User: The target is ribonuclease VapC from Ferroacidibacillus organovorans.

Target sequence: MKILLDTNVILRFILKDHDTMSPAARDLISKAASGEVQLLLDSVIIAECCFVLSGRVYAFSKSDIASVISKMITLKGIIVDDARRINDALELFSKHNVDFADAYLAAAAKIEDLFIASFDRDFSKLGVSVYGL

Starting nanobody, numbered sequentially: QVQLQESGGGLVQAGGSLRLTCALSERNDDIATLGWFRQPPGKEREFVASLNLFFDIIHYTDSVKGRFTISRDNAENTLYLQMNSLKTEDTAVYYCAASKILLGSRLEVYAYWGQGTQVTVSS

The predicted pose of the binder on its target:
Amino acid sequence: MKILLDTNVILRFILKDHDTMSPAARDLISKAASGEVQLLLDSVIIAECCFVLSGRVYAFSKSDIASVISKMITLKGIIVDDARRINDALELFSKHNVDFADAYLAAAAKIEDLFIASFDRDFSKLGVSVYGL
Amino acid sequence: QVQLQESGGGLVQAGGSLRLTCALSERNDDIATLGWFRQPPGKEREFVASLNLFFDIIHYTDSVKGRFTISRDNAENTLYLQMNSLKTEDTAVYYCAASKILLGSRLEVYAYWGQGTQVTVSS
């Protein structure tokens, strides 16, 4: 059985901040860990989790966030579209002053040997080629 | 309601070793992260190490990497901190702590604390 995974399920799983939804989220992720279910996790959902958890409200360390997400996508029932790109993006996210979306773009540019069109000079610090604007 | 009790502190000479033990009073499936913190004399409580119980993710503060090892005995519901190559700077009250949150390097996320055990490292 394949199920799309949304951001709030991941947040309830990580934060344990709701009396009913958090136990339900943890049970669902445990079923994915055992291979009982397949959870489809899109990169956009990962980006939103990183943004919310590292933002002003929660202010978790980016290294902690990256470690948990990197382990979560290794679970046999968690299906992602590009594990290498996501892991490379998590590494950049944890070590540089960039959000996950920029890290994901930089990871793609490195893997595909592509230019990035951006007004942000910080992309060159990530070791990627910037298209002249 | 989980309660935590540290033991294994004491006086040790620099270069020595100690193993701290934290007994948890009962299993609590909501607990996701266990940690060790310390409070040096005249300073605020600071992070030492954490263990994420769901993924077995371990973090250490930089000053203890390679010298300290956090571990857990699942059957005994016990957390350990093996402290090797101790330095006088390691002198502190050591606390074990527990959190429901899977992200555990920040003091503010820990809801359950032990009473602390004194570690004194003499030169």

Advisor: All the structures and binding effects here, however plausible, are computed rather than measured.

User: Does S99T+I101T+G104S give the binder better predicted affinity than it starts with?

Advisor: Yes, better predicted affinity. In CDR3, I101 rests against the target's L15 and F60; threonine keeps L15 and hydrogen-bonds to the target's I14 backbone. G104 only grazes the target's D64, whereas S104 bonds to it through its backbone. Position 99 makes no lasting contact either way. The new bonds may anchor the loop, though no single mutation can be credited. This candidate becomes the working design.

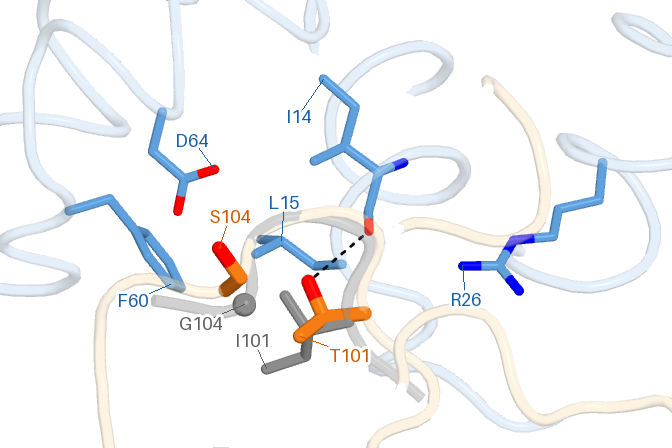
I101T and G104S near target I14, L15, F60 and D64, with old side chains gray, new ones orange and target residues blue. The close-ups each come from a single predicted structure, whose polar contacts are dashed; the text goes by what most predictions agree on, which may be fewer bonds.

User: Does N52W+S105N+R106I undermine what the working design does well?

Advisor: Yes, it undermines predicted binding severely. W52 in CDR2 gains contact with the target's D64 and V68, but the binder shifts. S105's hydrogen bonds to target S61 and D64 disappear, as does R106's hold on target Y58, A59 and F60. Neither replacement finds a steady partner, and the candidate is dropped.

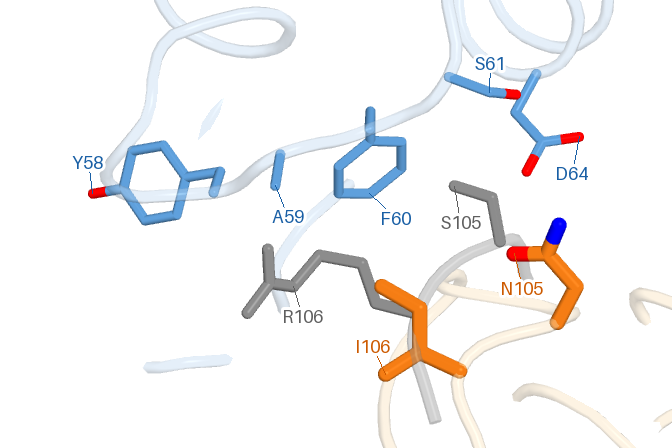
S105N and R106I beside target Y58, A59, F60, S61 and D64.

User: Tell me plainly whether D30Y+A32D+F55L helps or harms binding.

Advisor: It harms predicted binding badly. In CDR1, Y30 loses the salt bridge to the target's K16, while D32 forms bridges to K16 and R26. In CDR2, F55 spans the target's F13, V68, K71, M72 and L75, but leucine reaches only K71. The new charge pairs may not make up for uncovering that largely hydrophobic patch.

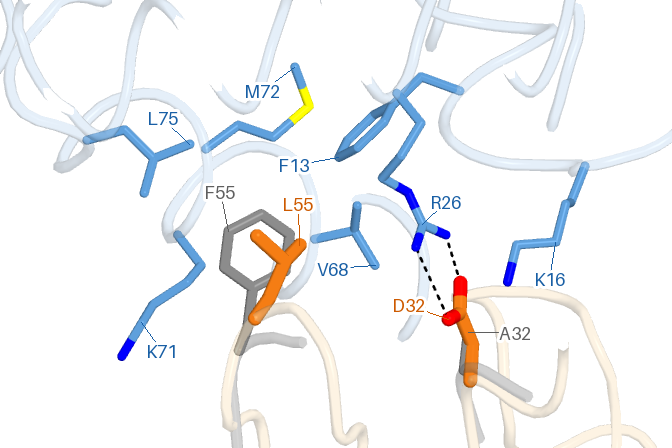
F55L and A32D with target F13, K16, R26, K71 and M72.

User: Would K100R be considered an affinity-maturing mutation?

Advisor: No, predicted affinity stays about flat. Either long, positive side chain lies against the target's K16, and the backbone bond to target R26 persists. Arginine adds nothing evident, so the working design keeps lysine.

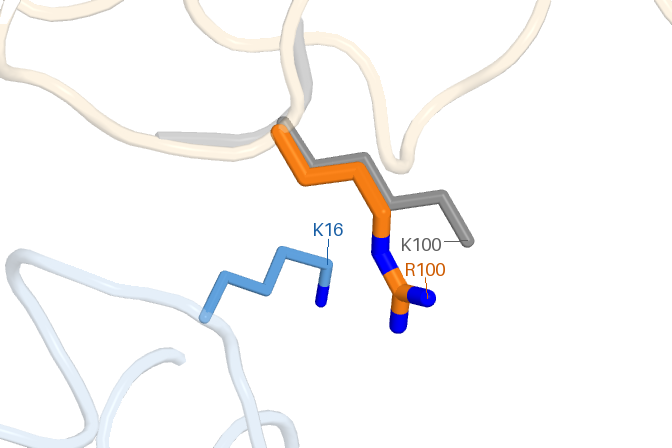
K100R next to target K16.

User: Summarise the binding consequence of V109R.

Advisor: Enhanced binding, as predicted. Valine at this CDR3 position touches the target's F60, and arginine reaches Y58 as well. Its long chain and flat, charged tip suit aromatic rings, which may outweigh the loss of binder R106's bond to the Y58 backbone. V109R joins the working design.

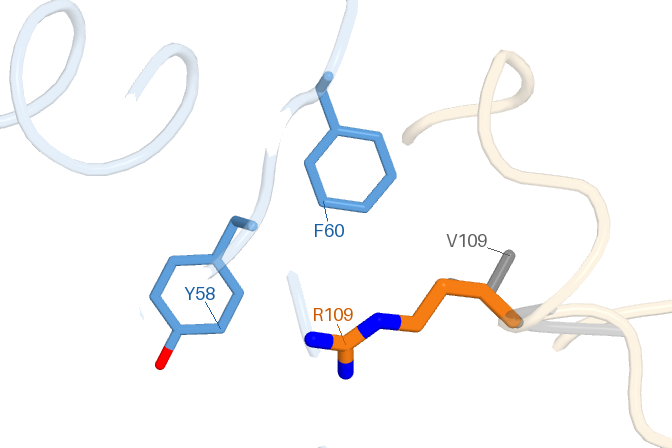
V109R with target Y58 and F60.

User: Is S105M an upgrade or a downgrade?

Advisor: A large predicted downgrade. Methionine still touches the target's D64 and keeps the backbone bond to it, but cannot reproduce the serine hydroxyl's bonds to D64 and the target's S61 backbone. A small polar group seems to suit this spot, so S105 stays.

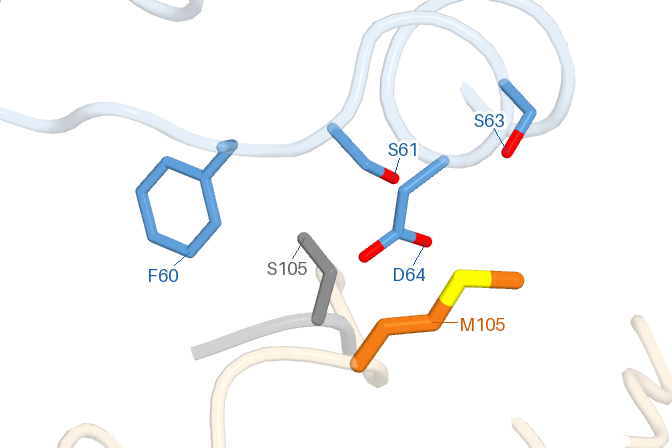
S105M among target F60, S61, S63 and D64.

User: Does S104K give better affinity than the working design has?

Advisor: No, much poorer predicted affinity. In the working design, S104 bonds to the target's D64 through both backbone and side chain. Lysine might seem a natural partner for aspartate, yet it hardly meets D64. Serine's fit probably matters more than opposite charge.

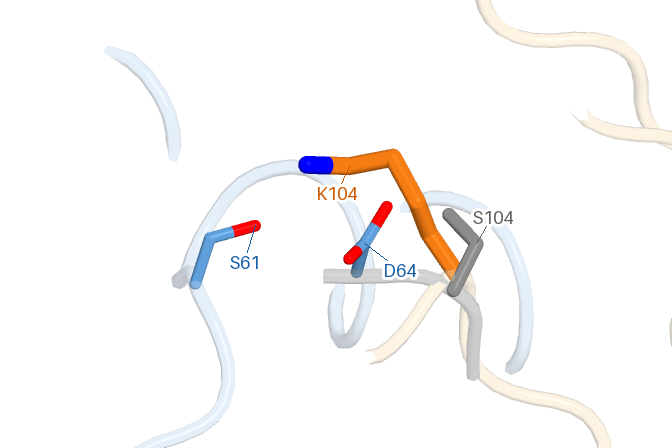
S104K near target S61 and D64.

User: Does R109K undermine the working design?

Advisor: Yes, it undermines predicted binding. Lysine keeps the positive charge and the contact with the target's F60, but loses Y58. Charge alone appears insufficient, and arginine's broader tip may be what counts.

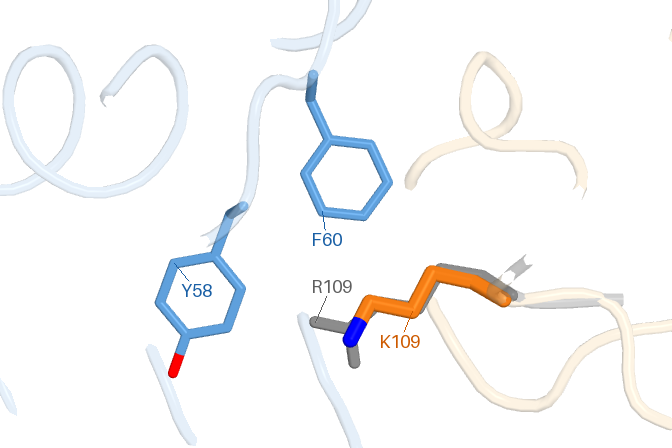
R109K alongside target Y58 and F60.

User: Does S104T help or harm?

Advisor: It harms predicted binding greatly. Threonine retains a hydroxyl, yet the bonds to the target's D64 vanish, and the binder's neighbouring S105 loses its bond to target S61. Even an added methyl seems enough to unsettle this stretch of CDR3.

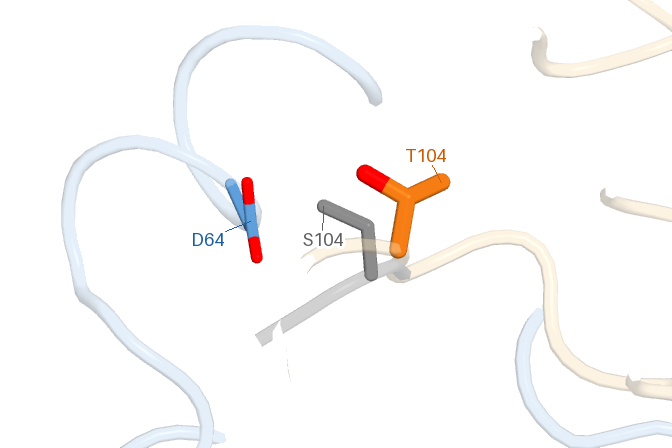
S104T beside target D64.

User: Would F54H+L102V+R106H mature affinity?

Advisor: No, predicted affinity erodes sharply, and the binder cannot be placed reliably. Beforehand, F54 touches the target's F13, L102 sits against F13, I14 and V68 with a backbone bond to I14, and R106 covers A59 and F60. Shorter or more polar replacements could weaken any of these, and their effects cannot be separated.

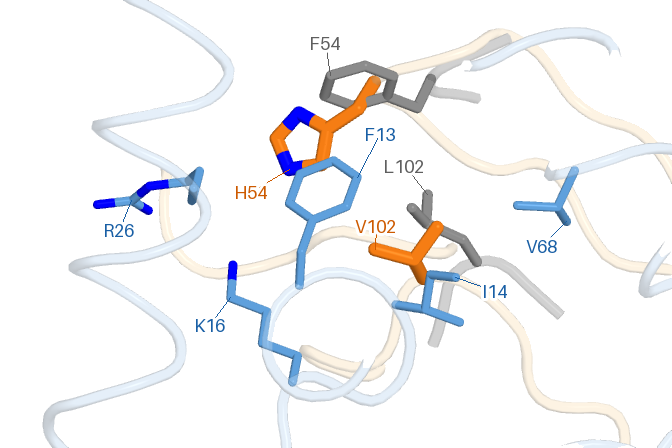
L102V and F54H with target F13, I14 and V68.

User: What is the binding consequence of R106M?

Advisor: Greatly reduced binding in the prediction. Methionine lies against the target's A59 and F60 just as arginine does, so those contacts don't explain it. The binder's S105 does lose its bond to target S61 and its close fit against D64, hinting that arginine supports the adjacent loop.

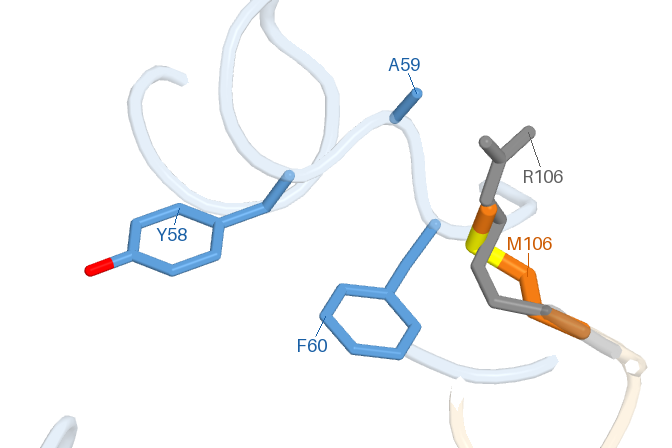
R106M by target Y58, A59 and F60.

User: Is T101K an upgrade or a downgrade?

Advisor: A steep predicted downgrade, with no dependable bound structure. Threonine bonds to the target's I14 backbone and nestles against L15. A long, charged lysine probably fits poorly where both threonine and isoleucine are accommodated.

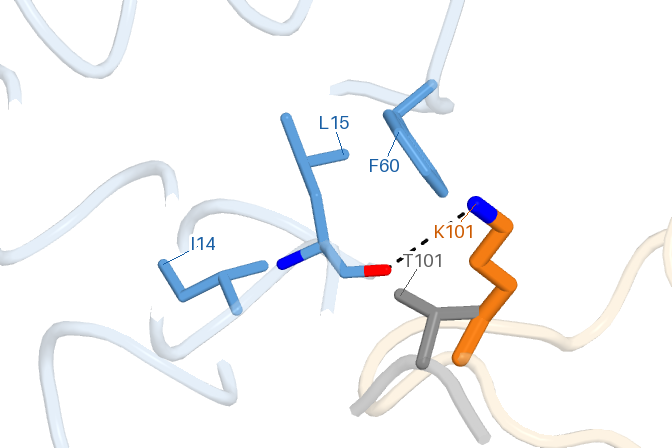
T101K near target I14, L15 and F60.

User: Does D30E+F54M+F55D improve affinity?

Advisor: No, predicted affinity is far poorer, and the binding position is uncertain. D30 pairs with the target's K16, while both phenylalanines touch target F13. Putting a charge on F55's hydrophobic patch around M72 and L75 is a plausible cause, though this candidate doesn't isolate it.

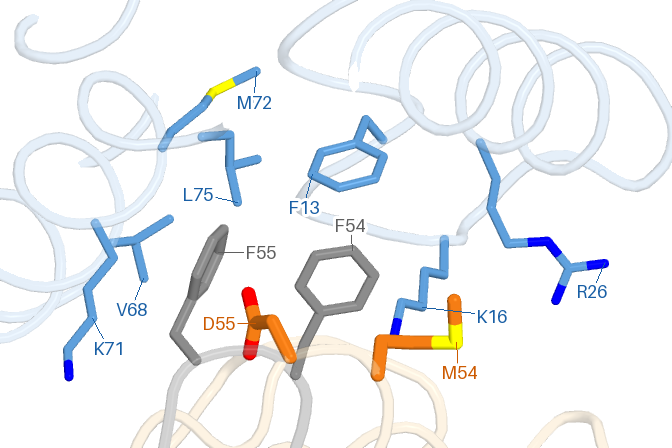
F55D and F54M facing target F13, K71, M72 and L75.

User: Does F55W+K100I+L102W undermine the working design?

Advisor: Yes, it heavily undermines predicted binding, and no trustworthy complex emerges. F55 and L102 already fit against the target's F13 and V68, so tryptophans may crowd that surface. Isoleucine also replaces the lysine lying along target K16, leaving the cause unresolved.

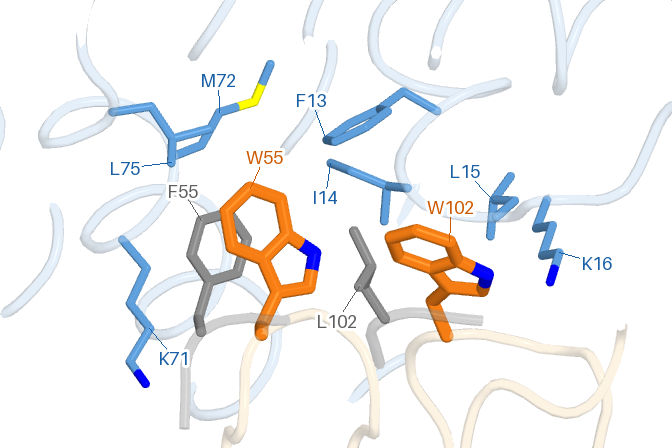
F55W and L102W with target F13, I14, M72 and L75.

User: Plainly, does F54L help or harm?

Advisor: It helps predicted binding. Leucine keeps phenylalanine's contact with the target's F13. Elsewhere, binder D30 lies less closely against target K16, F55 leaves F13, and K100 loses its bond to target R26, so the contacts don't explain the gain. A smaller hydrophobic group may simply sit more comfortably. F54L enters the working design.

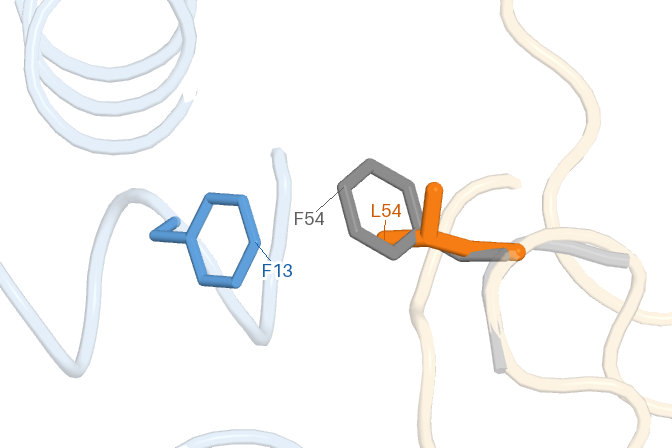
F54L against target F13.

User: Is R109L an affinity-maturing mutation?

Advisor: No, it erodes predicted affinity. In the current working design, R109's only steady contact is the target's F60, which leucine also touches, so the contact pattern offers no explanation. Arginine outperforms valine, lysine and leucine here, perhaps through its flat, charged tip.

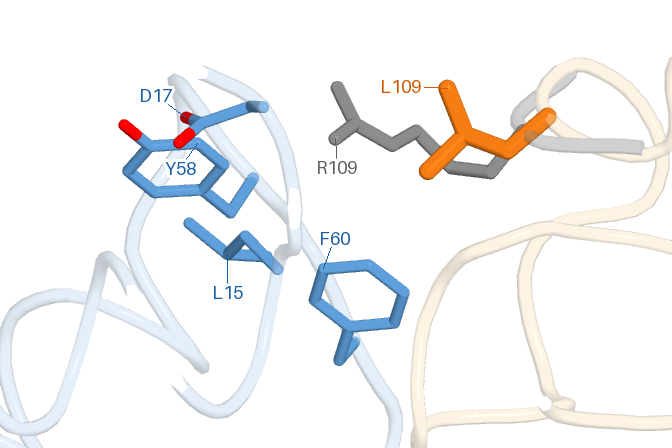
R109L near target D17, Y58 and F60.

User: Summarise what S104L does to binding.

Advisor: Predicted binding is sharply reduced, with no reliable placement on the target. Leucine is bulkier than serine and lacks the hydroxyl that bonds to the target's D64. Together with lysine and threonine, it suggests there is very little room here.

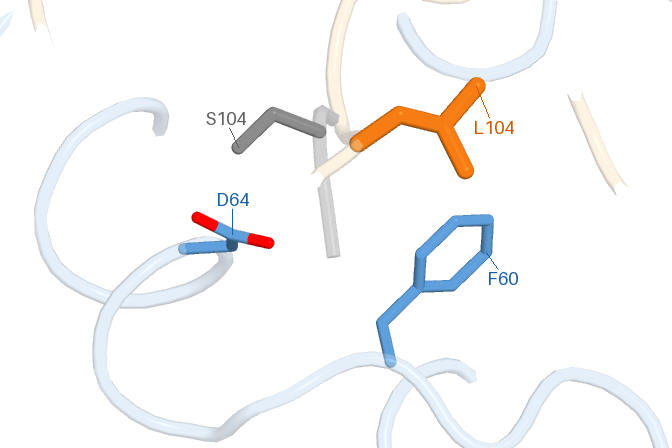
S104L with target F60 and D64.

User: Is N28D+T101A+R109L an upgrade or a downgrade?

Advisor: A large predicted downgrade. Position 28 in CDR1 has no steady target contact either way, A101 still touches the target's L15, and L109 still touches F60. R109L alone costs less, so N28D, T101A or both probably add to the loss, though the contacts don't show how.

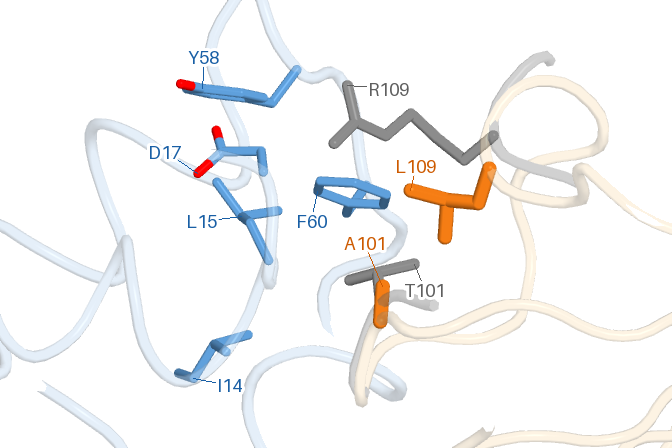
T101A and R109L with target I14, L15, Y58 and F60.

User: Which design comes out best overall?

Advisor: The one carrying F54L+S99T+I101T+G104S+V109R. It is predicted to bind far better than the starting nanobody, with a confidently modelled interface.

Final sequence: QVQLQESGGGLVQAGGSLRLTCALSERNDDIATLGWFRQPPGKEREFVASLNLLFDIIHYTDSVKGRFTISRDNAENTLYLQMNSLKTEDTAVYYCAATKTLLSSRLERYAYWGQGTQVTVSS

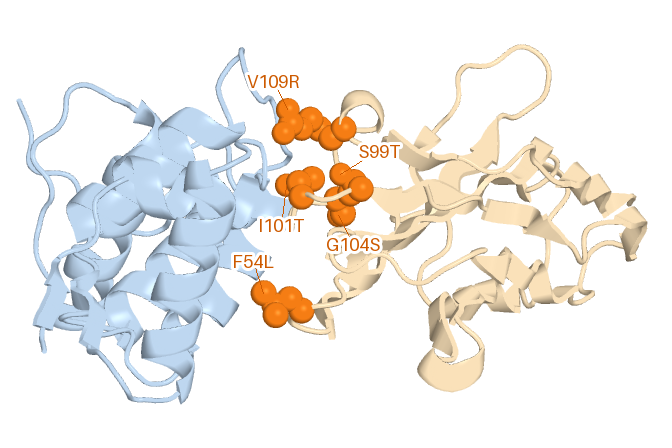
The whole final complex, with the target pale blue, the binder pale orange and side chains that differ from the start as orange spheres.

User: What does this target want from a binder?

Advisor: The predictions favor a hydrophobic centre with small, precisely placed polar residues beside it. In CDR3, L102 meets the target's F13 and I14 and pairs with the I14 backbone. L103, never varied here, sits among target I14, L53, F60, D64, I65 and V68. Serines at 104 and 105 hydrogen-bond to the target's D64, with S105 also reaching the S61 backbone. Arginine is favored at 106, over target A59 and F60, and at 109, against F60. A compact threonine suits 101 beside target L15, while 100 accepts lysine or arginine.

In CDR2, the predictions favor leucine at 54 against the target's F13. They also support keeping F55 on target K71, M72 and L75, although it changes only alongside other mutations. The untested I57 covers target S67, V68 and K71.

They disfavor anything larger than serine at 104, methionine at 105 or 106, lysine at 101, and lysine or leucine at 109. Even conservative swaps such as S104T and R109K lower predicted binding, so similar chemistry is no guarantee of a similar fit.